# Designing a minibinder for a YgiT-type zinc finger protein

The target is a bacterial YgiT-type zinc finger protein, or possibly one domain of it.

Target sequence: MAEVPQFETVDDEVEFWETHSTADYWDDMEKAEFQLEPHRNLLHPKLIFLADRPARCPRCHHEVDEVFIQFVAMQDGRLVMIRDVPALRCRVNGHEYMLERTLDQVEHVLNLENLQKLRPAEMLHVPVFKLGVAA

Starting binder sequence: HRLVPVTVRLSNGRSPMTYAVLEDEIPAFLRSIARRMERYGYDRAEVRLSPRLSVILYRDAGGRIRARVERR

The predicted pose of the binder on its target:
């Protein structure tokens, strides 16, 4: 029952899975992992998405703790910060995870901010430097 | 358990966002994007999985969210 509401119709879900050429592409991606040229400037390079709450850290199997983090996004050239975002952190190795329901809440805030329907809790003043000054 | 940098461009005018997603969680991540499209009314999302591979989520004429794979 819960899986059906993820798409409006069974046809959407079937079409999605029938494009399991995505799965074929997963195989190609795994074989060609070295062809991925990700931008190394991920806004949250250590924050990992998980669909469901894990019992233990998915990467190292140690216990995870509930923590709160700051989430920063760039929206149309603007920096937006969301504080008190729930996350999980591996107790031993510090791997950090965000759950689907938390990402949905973050996206909701970002959407309201983009529509100018949300008052910020505070405004930050961010210093800006030009490269030639440090040389 | 490989991490994949996944870049999402929504049809709402916002800058693309990049997430770190475990390889085996990518299908669930795609479903999460589709749910957000339904909830917030976006008509299209481009989910870039590699320089040459994207999944396009779109609303068809019947209002259903569908997916296609694009290779460059």
């Amino acid at each position: 029952m819960a899986e059906v509401p993820q798409f409006e119709t069974v046809d959407d879900e079937v079409e999605f899975w029938e494009t399991h050429s995505t799965a074929d592409y997963w195989d190609d991606m795994e074989k060609a992992e070295f062809q991925l040229e990700p931008h190394r400037n991920l806004l949250h390079p250590k924050l990992i998405f998980l669909a469901d709450r894990p019992a233990r850290c998915p990467r190292c199997h140690h216990e995870v703790d509930e923590v709160f983090i700051q989430f920063v996004a760039m929206q149309d050239g603007r920096l937006v910060m969301i504080r008190d975002v729930p996350a999980l952190r591996c107790r031993v190795n510090g791997h950090e995870y965000m759950l689907e329901r938390t990402l949905d809440q973050v996206e909701h805030v970002l959407n309201l901010e983009n529509l100018q329907k949300l008052r910020p809790a505070e405004m930050l003043h961010v210093p800006v430097f030009k490269l030639g000054v440090a040389a | 358990h490989r991490l994949v940098p996944v870049t999402v461009r929504l049809s709402n005018g916002r800058s693309p966002m990049t997430y770190a997603v475990l390889e085996d969680e990518i299908p669930a991540f795609l479903r999460s994007i589709a749910r957000r499209m339904e909830r917030y009314g976006y008509d299209r999302a481009e989910v870039r999985l590699s320089p040459r591979l994207s999944v396009i989520l779109y609303r068809d004429a019947g209002g259903r969210i569908r997916a296609r794979v694009e290779r460059r």

All structures and outcomes here are predictions from models, and none has been checked by experiment.

## The binder's sheet and helix

The first parent, the starting binder, has no reliably placed contacts. What follows from glutamate in place of its Met17 and tyrosine in place of its Arg59, both in strands?

Result: The pair is predicted to be harmful, and the parent stays. The variant has no reliable pose either, so contacts offer no explanation.

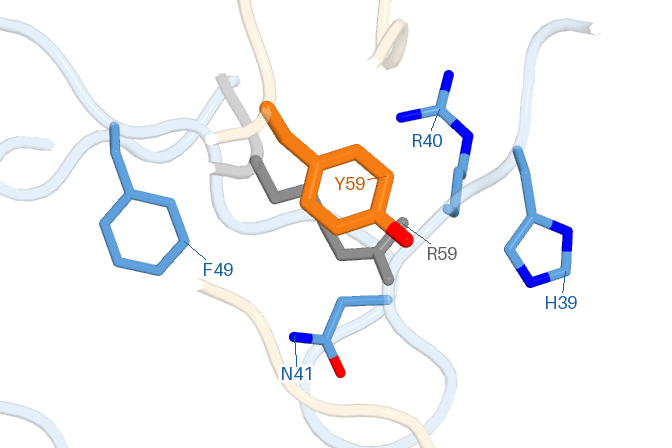
Tyrosine in place of binder Arg59 near target His39, Arg40, Asn41 and Phe49, with the old side chain gray, the new one orange and target residues blue. Only one of the repeated predictions is pictured each time, with dashes for its possible hydrogen bonds; the text goes by what most predictions agree on, which may be fewer bonds.

How does the binder fare with lysine in place of Gly13, in a loop, and methionine in place of Leu49, in a strand?

Result: The calculation disfavors this variant. Its placement remains uncertain, and the cause is unclear.

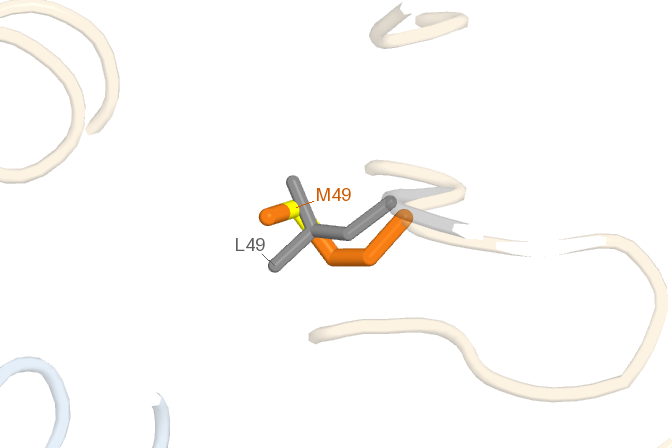
Methionine in place of binder Leu49, with no target residue close enough to draw.

What about glutamate in place of the binder's helical Arg35, with methionine in place of Arg71 in its fifth strand?

Result: These changes are computed to be unfavorable. They make the binder less positive, but without a dependable pose the loss cannot be tied to any contact.

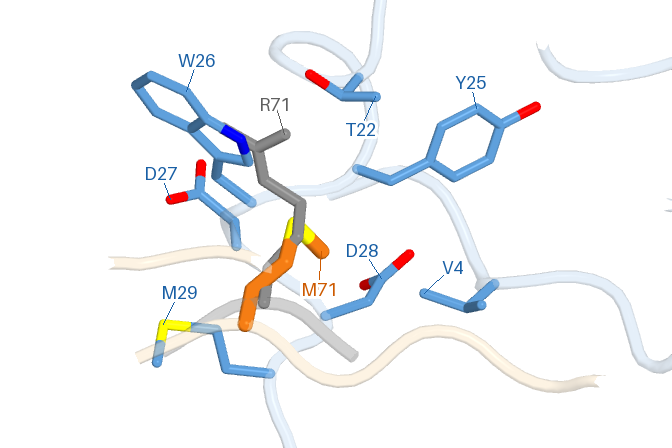
Methionine in place of binder Arg71 near target Tyr25, Trp26, Asp27 and Met29.

## The fourth and fifth strands

What happens with isoleucine in place of Leu53 and phenylalanine in place of Ile65, in these two binder strands?

Result: The variant is predicted to be damaging. Both positions stay hydrophobic, and no convincing pose emerges to explain the outcome.

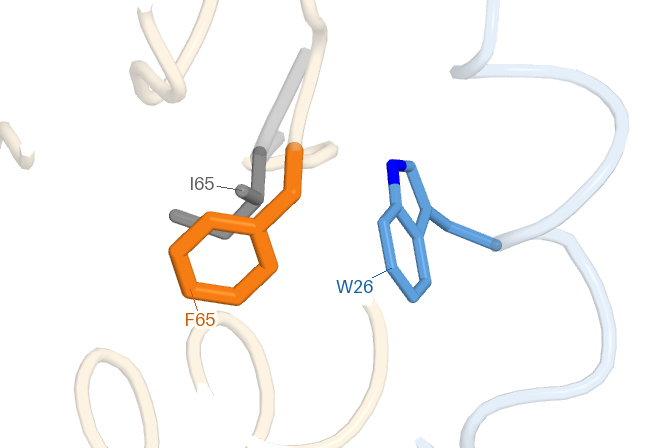
Phenylalanine in place of binder Ile65 near target Trp26.

How does leucine in place of the binder's Ile65 do alongside tyrosine in place of its helical Glu25?

Result: This combination is disfavored by the calculation. The pose is still unresolved, and neither change can be singled out.

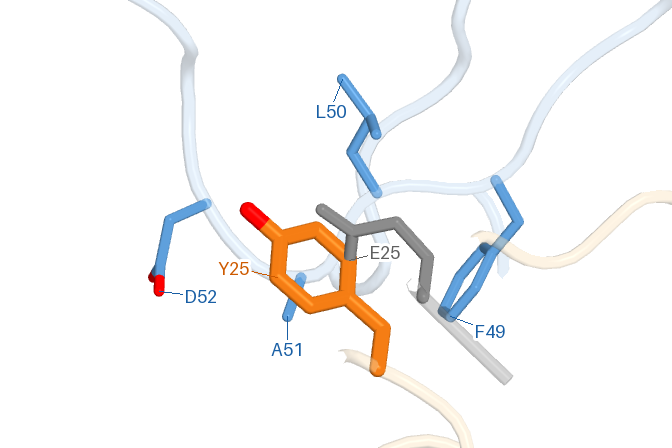
Tyrosine in place of binder Glu25 near target Phe49, Leu50, Ala51 and Asp52.

What does serine in place of the binder's Ile65 do on its own?

Result: The change is predicted to be helpful, and this variant becomes the parent. The binder now has a definable pose, yet Ser65 makes no steady contact with the target. The benefit may be indirect, perhaps because a small polar side chain removes a hydrophobic patch that encouraged competing placements.

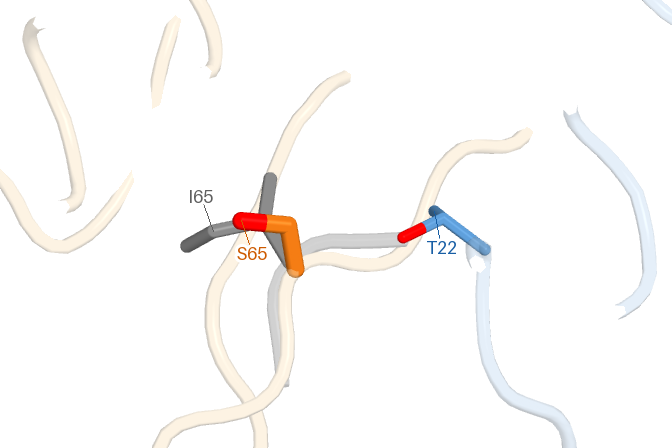
Serine in place of binder Ile65 near target Thr22.

Binder Tyr58 grazes target Trp17 and Glu18, while the backbone of binder Val69 hydrogen-bonds to target Glu13. What comes of phenylalanine in place of both Tyr58 and Val69?

Result: The pair is computed to be unfavorable, and the pose becomes uncertain again. Phenylalanine has the same backbone groups as valine, so the added bulk or the missing tyrosine hydroxyl could be responsible.

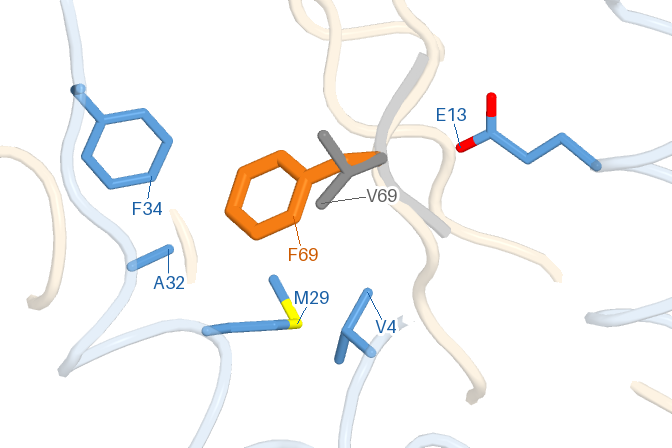
Phenylalanine in place of binder Val69 near target Glu13, Met29, Ala32 and Phe34.

## The loop, helix and second strand

In the binder's loop, Gly13 brushes target Asn114, and Arg14 forms a salt bridge with target Glu107 while resting on Leu110 and Asn114. What is the effect of aspartate in place of Gly13 and proline in place of Arg14?

Result: The variant is predicted to be very damaging and has no reliable pose. Proline cannot supply the salt bridge, aspartate adds negative charge near an acidic helix, and either could distort the loop.

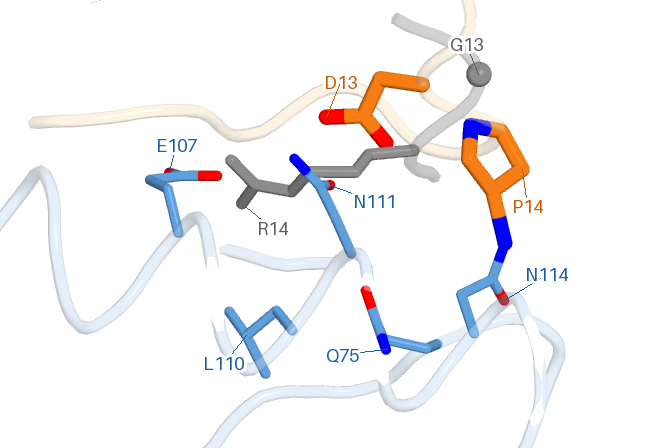
Aspartate in place of binder Gly13 and proline in place of Arg14, near target Gln75, Glu107, Leu110 and Asn114.

On the binder's helix, Glu25 lies against target Leu50 and hydrogen-bonds to the backbone of Ala51. Binder Tyr40 packs against target Asp104 and His108, hydrogen-bonding to the former. How do glutamine in place of Glu25 and aspartate in place of Tyr40 fare?

Result: The calculation strongly favors the pair, giving a new parent with a shifted pose. Gln25 keeps the earlier contacts and adds target Phe49, while binder Phe29 reaches target Leu103. Binder Arg39 trades its salt bridge with target Asp104 for a hydrogen bond to that residue's backbone and packing against His108.

Neutral glutamine may suit the hydrophobic patch better than glutamate. Asp40 touches target Asn111 but sits near the like charge of Glu107, so it need not be beneficial in itself.

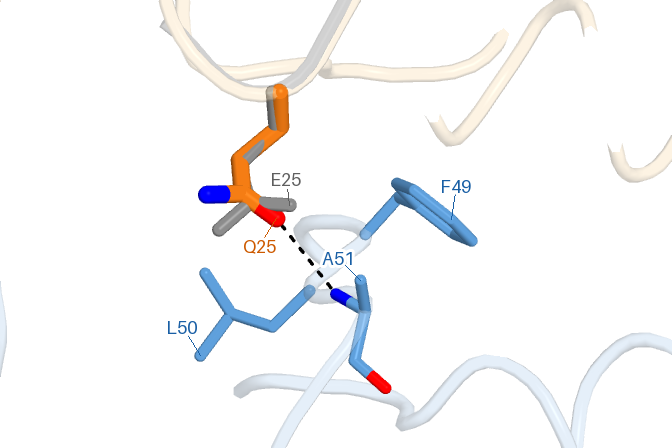
Glutamine in place of binder Glu25 near target Phe49, Leu50 and Ala51.

Binder Phe29 rests on target Phe49 and Leu103, and binder Arg35 forms salt bridges with target Glu100 and Asp104. What follows from histidine in place of Phe29 and phenylalanine in place of Arg35?

Result: This variant is computed to be highly unfavorable, with no trustworthy pose. It puts a more polar ring against hydrophobic residues and a hydrophobic ring against acids, and either mismatch could account for the loss.

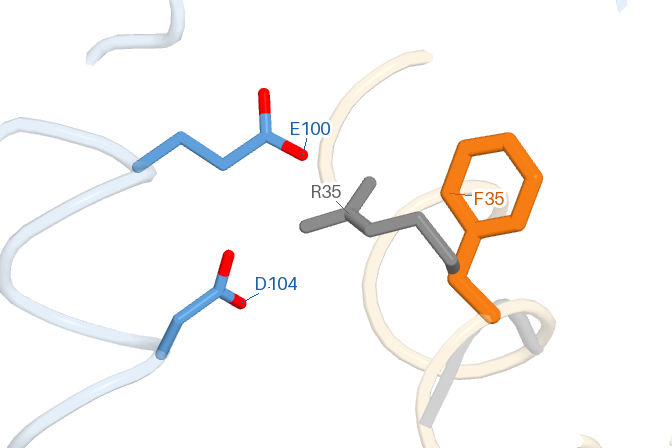
Phenylalanine in place of binder Arg35 near target Glu100 and Asp104.

The binder's loop residue Ser15 hydrogen-bonds to the backbone of target Asp76. Its strand residue Ala20 touches target Pro45 and Ile48 and pairs backbone to backbone with Phe49. What about threonine in place of Ser15 and valine in place of Ala20?

Result: The changes are predicted to be advantageous and are carried forward. Thr15 keeps the hydrogen bond and adds packing on target Gln75. Val20 retains the Pro45 and Phe49 contacts but loses Ile48. Binder Tyr19 gains target Phe71, and binder Ser32 and Arg36 both engage target Glu100. Threonine's extra methyl group or valine's preference for strands may help seat this segment.

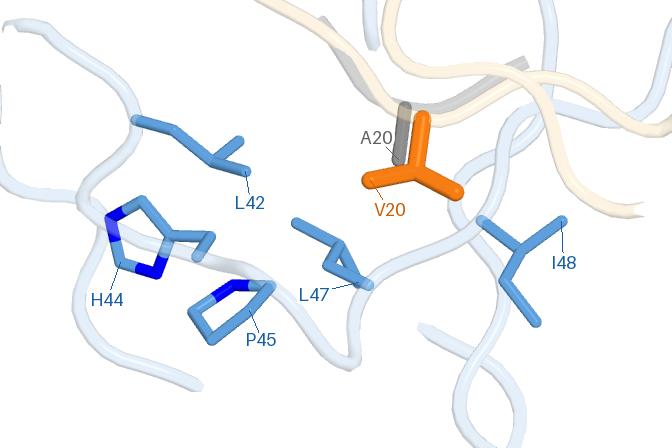
Valine in place of binder Ala20 near target Leu42, His44, Pro45 and Ile48.

## Around the interface

Neither Ile26 in the binder's helix nor Arg59 in its fourth strand steadily touches the target. What do valine in place of Ile26 and leucine in place of Arg59 do?

Result: Together they are predicted to be harmful. Neither new residue makes a steady target contact. Binder Thr18 gains a backbone hydrogen bond with target Asn41, but binder Ser32 and Arg36 lose their bonds to target Glu100, suggesting an indirect effect on the helix.

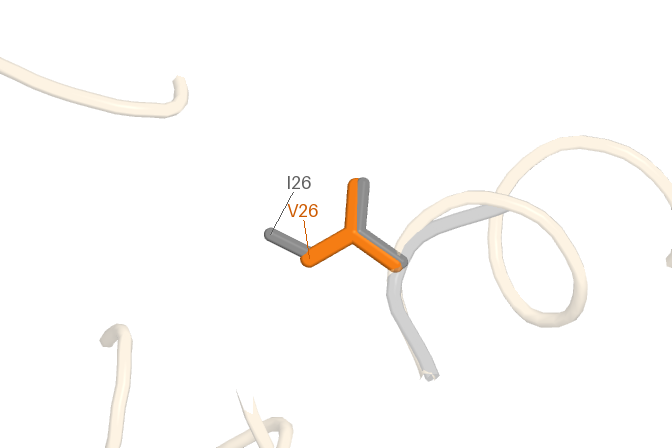
Valine in place of binder Ile26, with no target residue close enough to draw.

What does leucine in place of the binder's Arg59 do alone?

Result: It is predicted to be harmless but no improvement, so the parent stays. Leu59 has no steady target contact. Binder Thr18 again bonds to target Asn41, binder Arg66 gains a salt bridge with target Glu8, and binder Arg36 again loses its bridge to target Glu100. The comparison implicates Val26 in the previous loss, perhaps through altered packing within the binder.

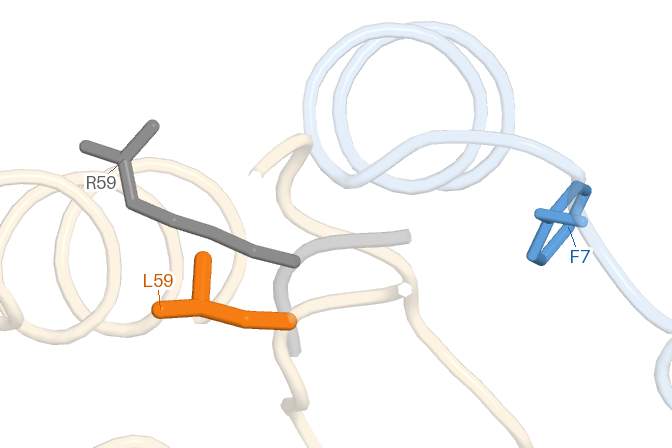
Leucine in place of binder Arg59 near target Phe7.

## The faces meeting the target's acidic helix

Binder Arg14 now hydrogen-bonds to target Gln75, bridges to Glu107 and lies along Leu110, Asn111 and Asn114. Binder Arg71 only skims target Tyr25 and Met29. How do asparagine in place of Arg14 and glutamate in place of Arg71 fare?

Result: The calculation strongly disfavors them, and no dependable pose remains. Asparagine lacks arginine's reach and charge, a plausible cause, although the charge reversal at position 71 may contribute.

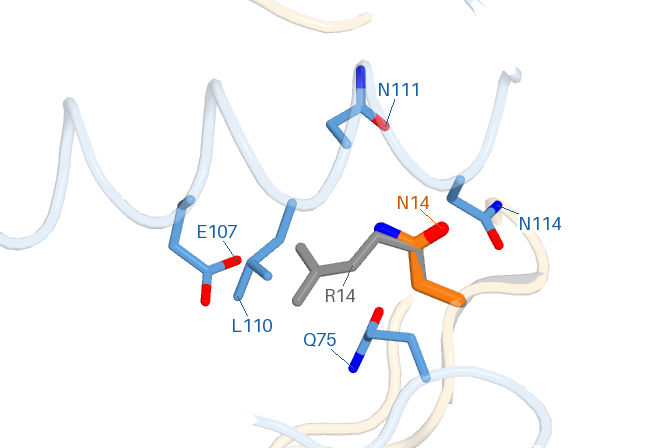
Asparagine in place of binder Arg14 near target Gln75, Glu107, Leu110, Asn111 and Asn114.

Binder Tyr19 packs against target Phe71, Met98 and Leu103 and hydrogen-bonds to Glu107, while binder Arg35 bridges to target Glu100. What happens with arginine in place of Tyr19 and alanine in place of Arg35?

Result: The pair is predicted to be severely damaging, and the pose shifts. Arg19 touches target Phe49 and Leu103 and bridges to Glu100, but gives up Phe71, Met98 and Glu107. Ala35 has no steady contact, and binder Val4 leaves target Trp26. The new salt bridge apparently cannot make up for the lost aromatic packing and Arg35 together.

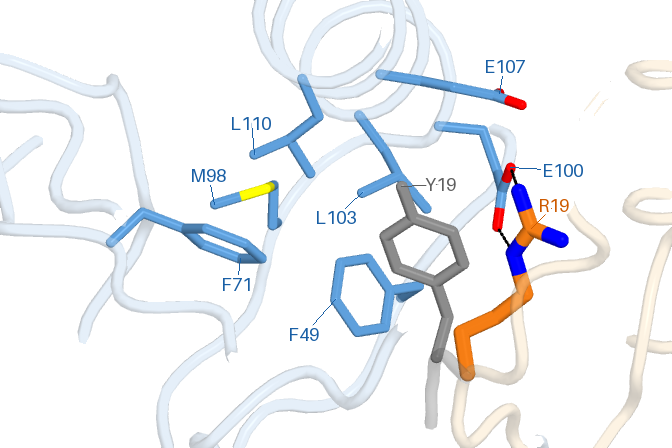
Arginine in place of binder Tyr19 near target Phe49, Phe71, Met98, Glu100, Leu103 and Glu107.

## The outer strands and the loop

Pro5 in the binder's first strand rests on target His39, and binder Ser65 has no steady target contact. What comes of valine in place of Pro5 and glycine in place of Ser65?

Result: These changes are computed to be highly unfavorable. Val5 only grazes target Ala32, and Gly65 skims target Glu8, Thr9 and Val10. Binder Arg14, Tyr19 and Arg36 lose target Gln75, Phe71 and Glu100, respectively. Both changes allow more backbone freedom, which may loosen the sheet.

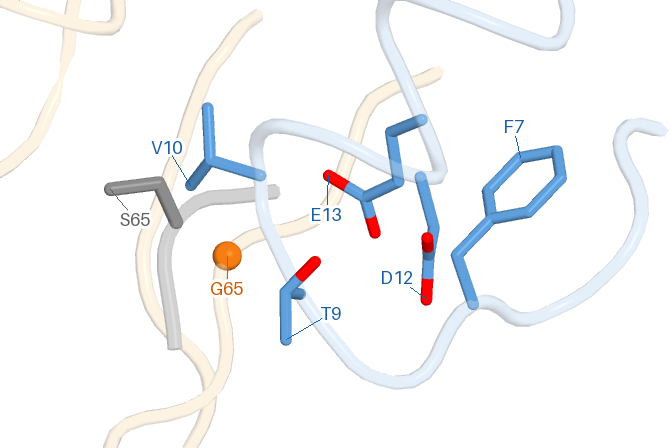
Glycine in place of binder Ser65 near target Phe7, Thr9, Val10 and Glu13.

Binder Arg14 spans target Gln75, Glu107 and nearby helix residues, whereas binder Ile26 has no steady target partner. What about leucine in place of both Arg14 and Ile26?

Result: The variant is predicted to be very harmful and cannot be placed reliably. Leucine can make neither the salt bridge nor the hydrogen bond of Arg14, though position 26 also appears sensitive.

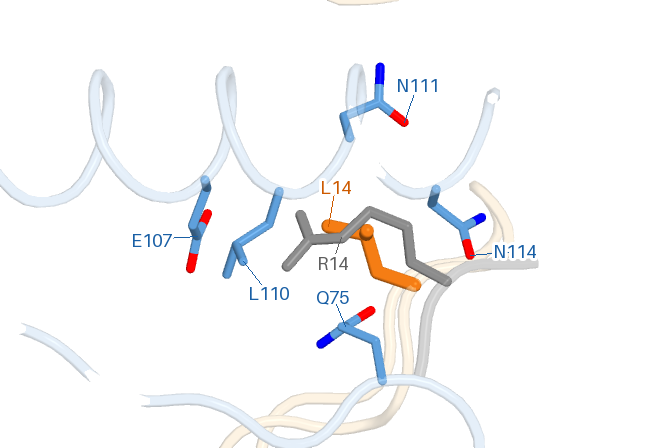
Leucine in place of binder Arg14 near target Gln75, Glu107, Leu110, Asn111 and Asn114.

## The whole interface

The best design carries Thr15, Val20, Gln25, Asp40 and Ser65. The calculation favors it greatly over the start and models its interface with confidence.

Final binder sequence: HRLVPVTVRLSNGRTPMTYVVLEDQIPAFLRSIARRMERDGYDRAEVRLSPRLSVILYRDAGGRSRARVERR

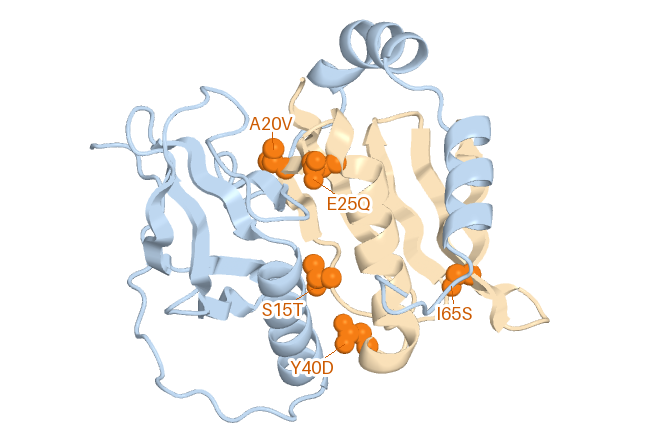
The final complex, with the target pale blue, the binder pale orange and the changed side chains as orange spheres.

The predictions favor a binder strand that pairs with target Phe49 through the backbone of Val20. Around it, they favor hydrophobic or aromatic side chains, with binder Met17, Tyr19 and Phe29 together covering target Phe49, Phe71, Met98, Leu103 and Leu110. Neutral polar residues suit the edges, where binder Gln25 and Thr15 bond to the target backbone at Ala51 and Asp76.

The target's acidic helix appears to want long, positive side chains. In the final model, binder Arg14 meets target Glu107, binder Arg35 and Arg36 meet target Glu100, and binder Arg39 again bridges to target Asp104. Away from these contacts, the predictions favor serine at binder position 65 and keeping Ile26, while position 59 tolerates leucine.

The predictions argue against replacing binder Arg14 or Arg35, putting more polar residues at 19 or 29, and loosening the backbone at 5 or 65. Those changes were all made in pairs, so the share owed to each remains an inference.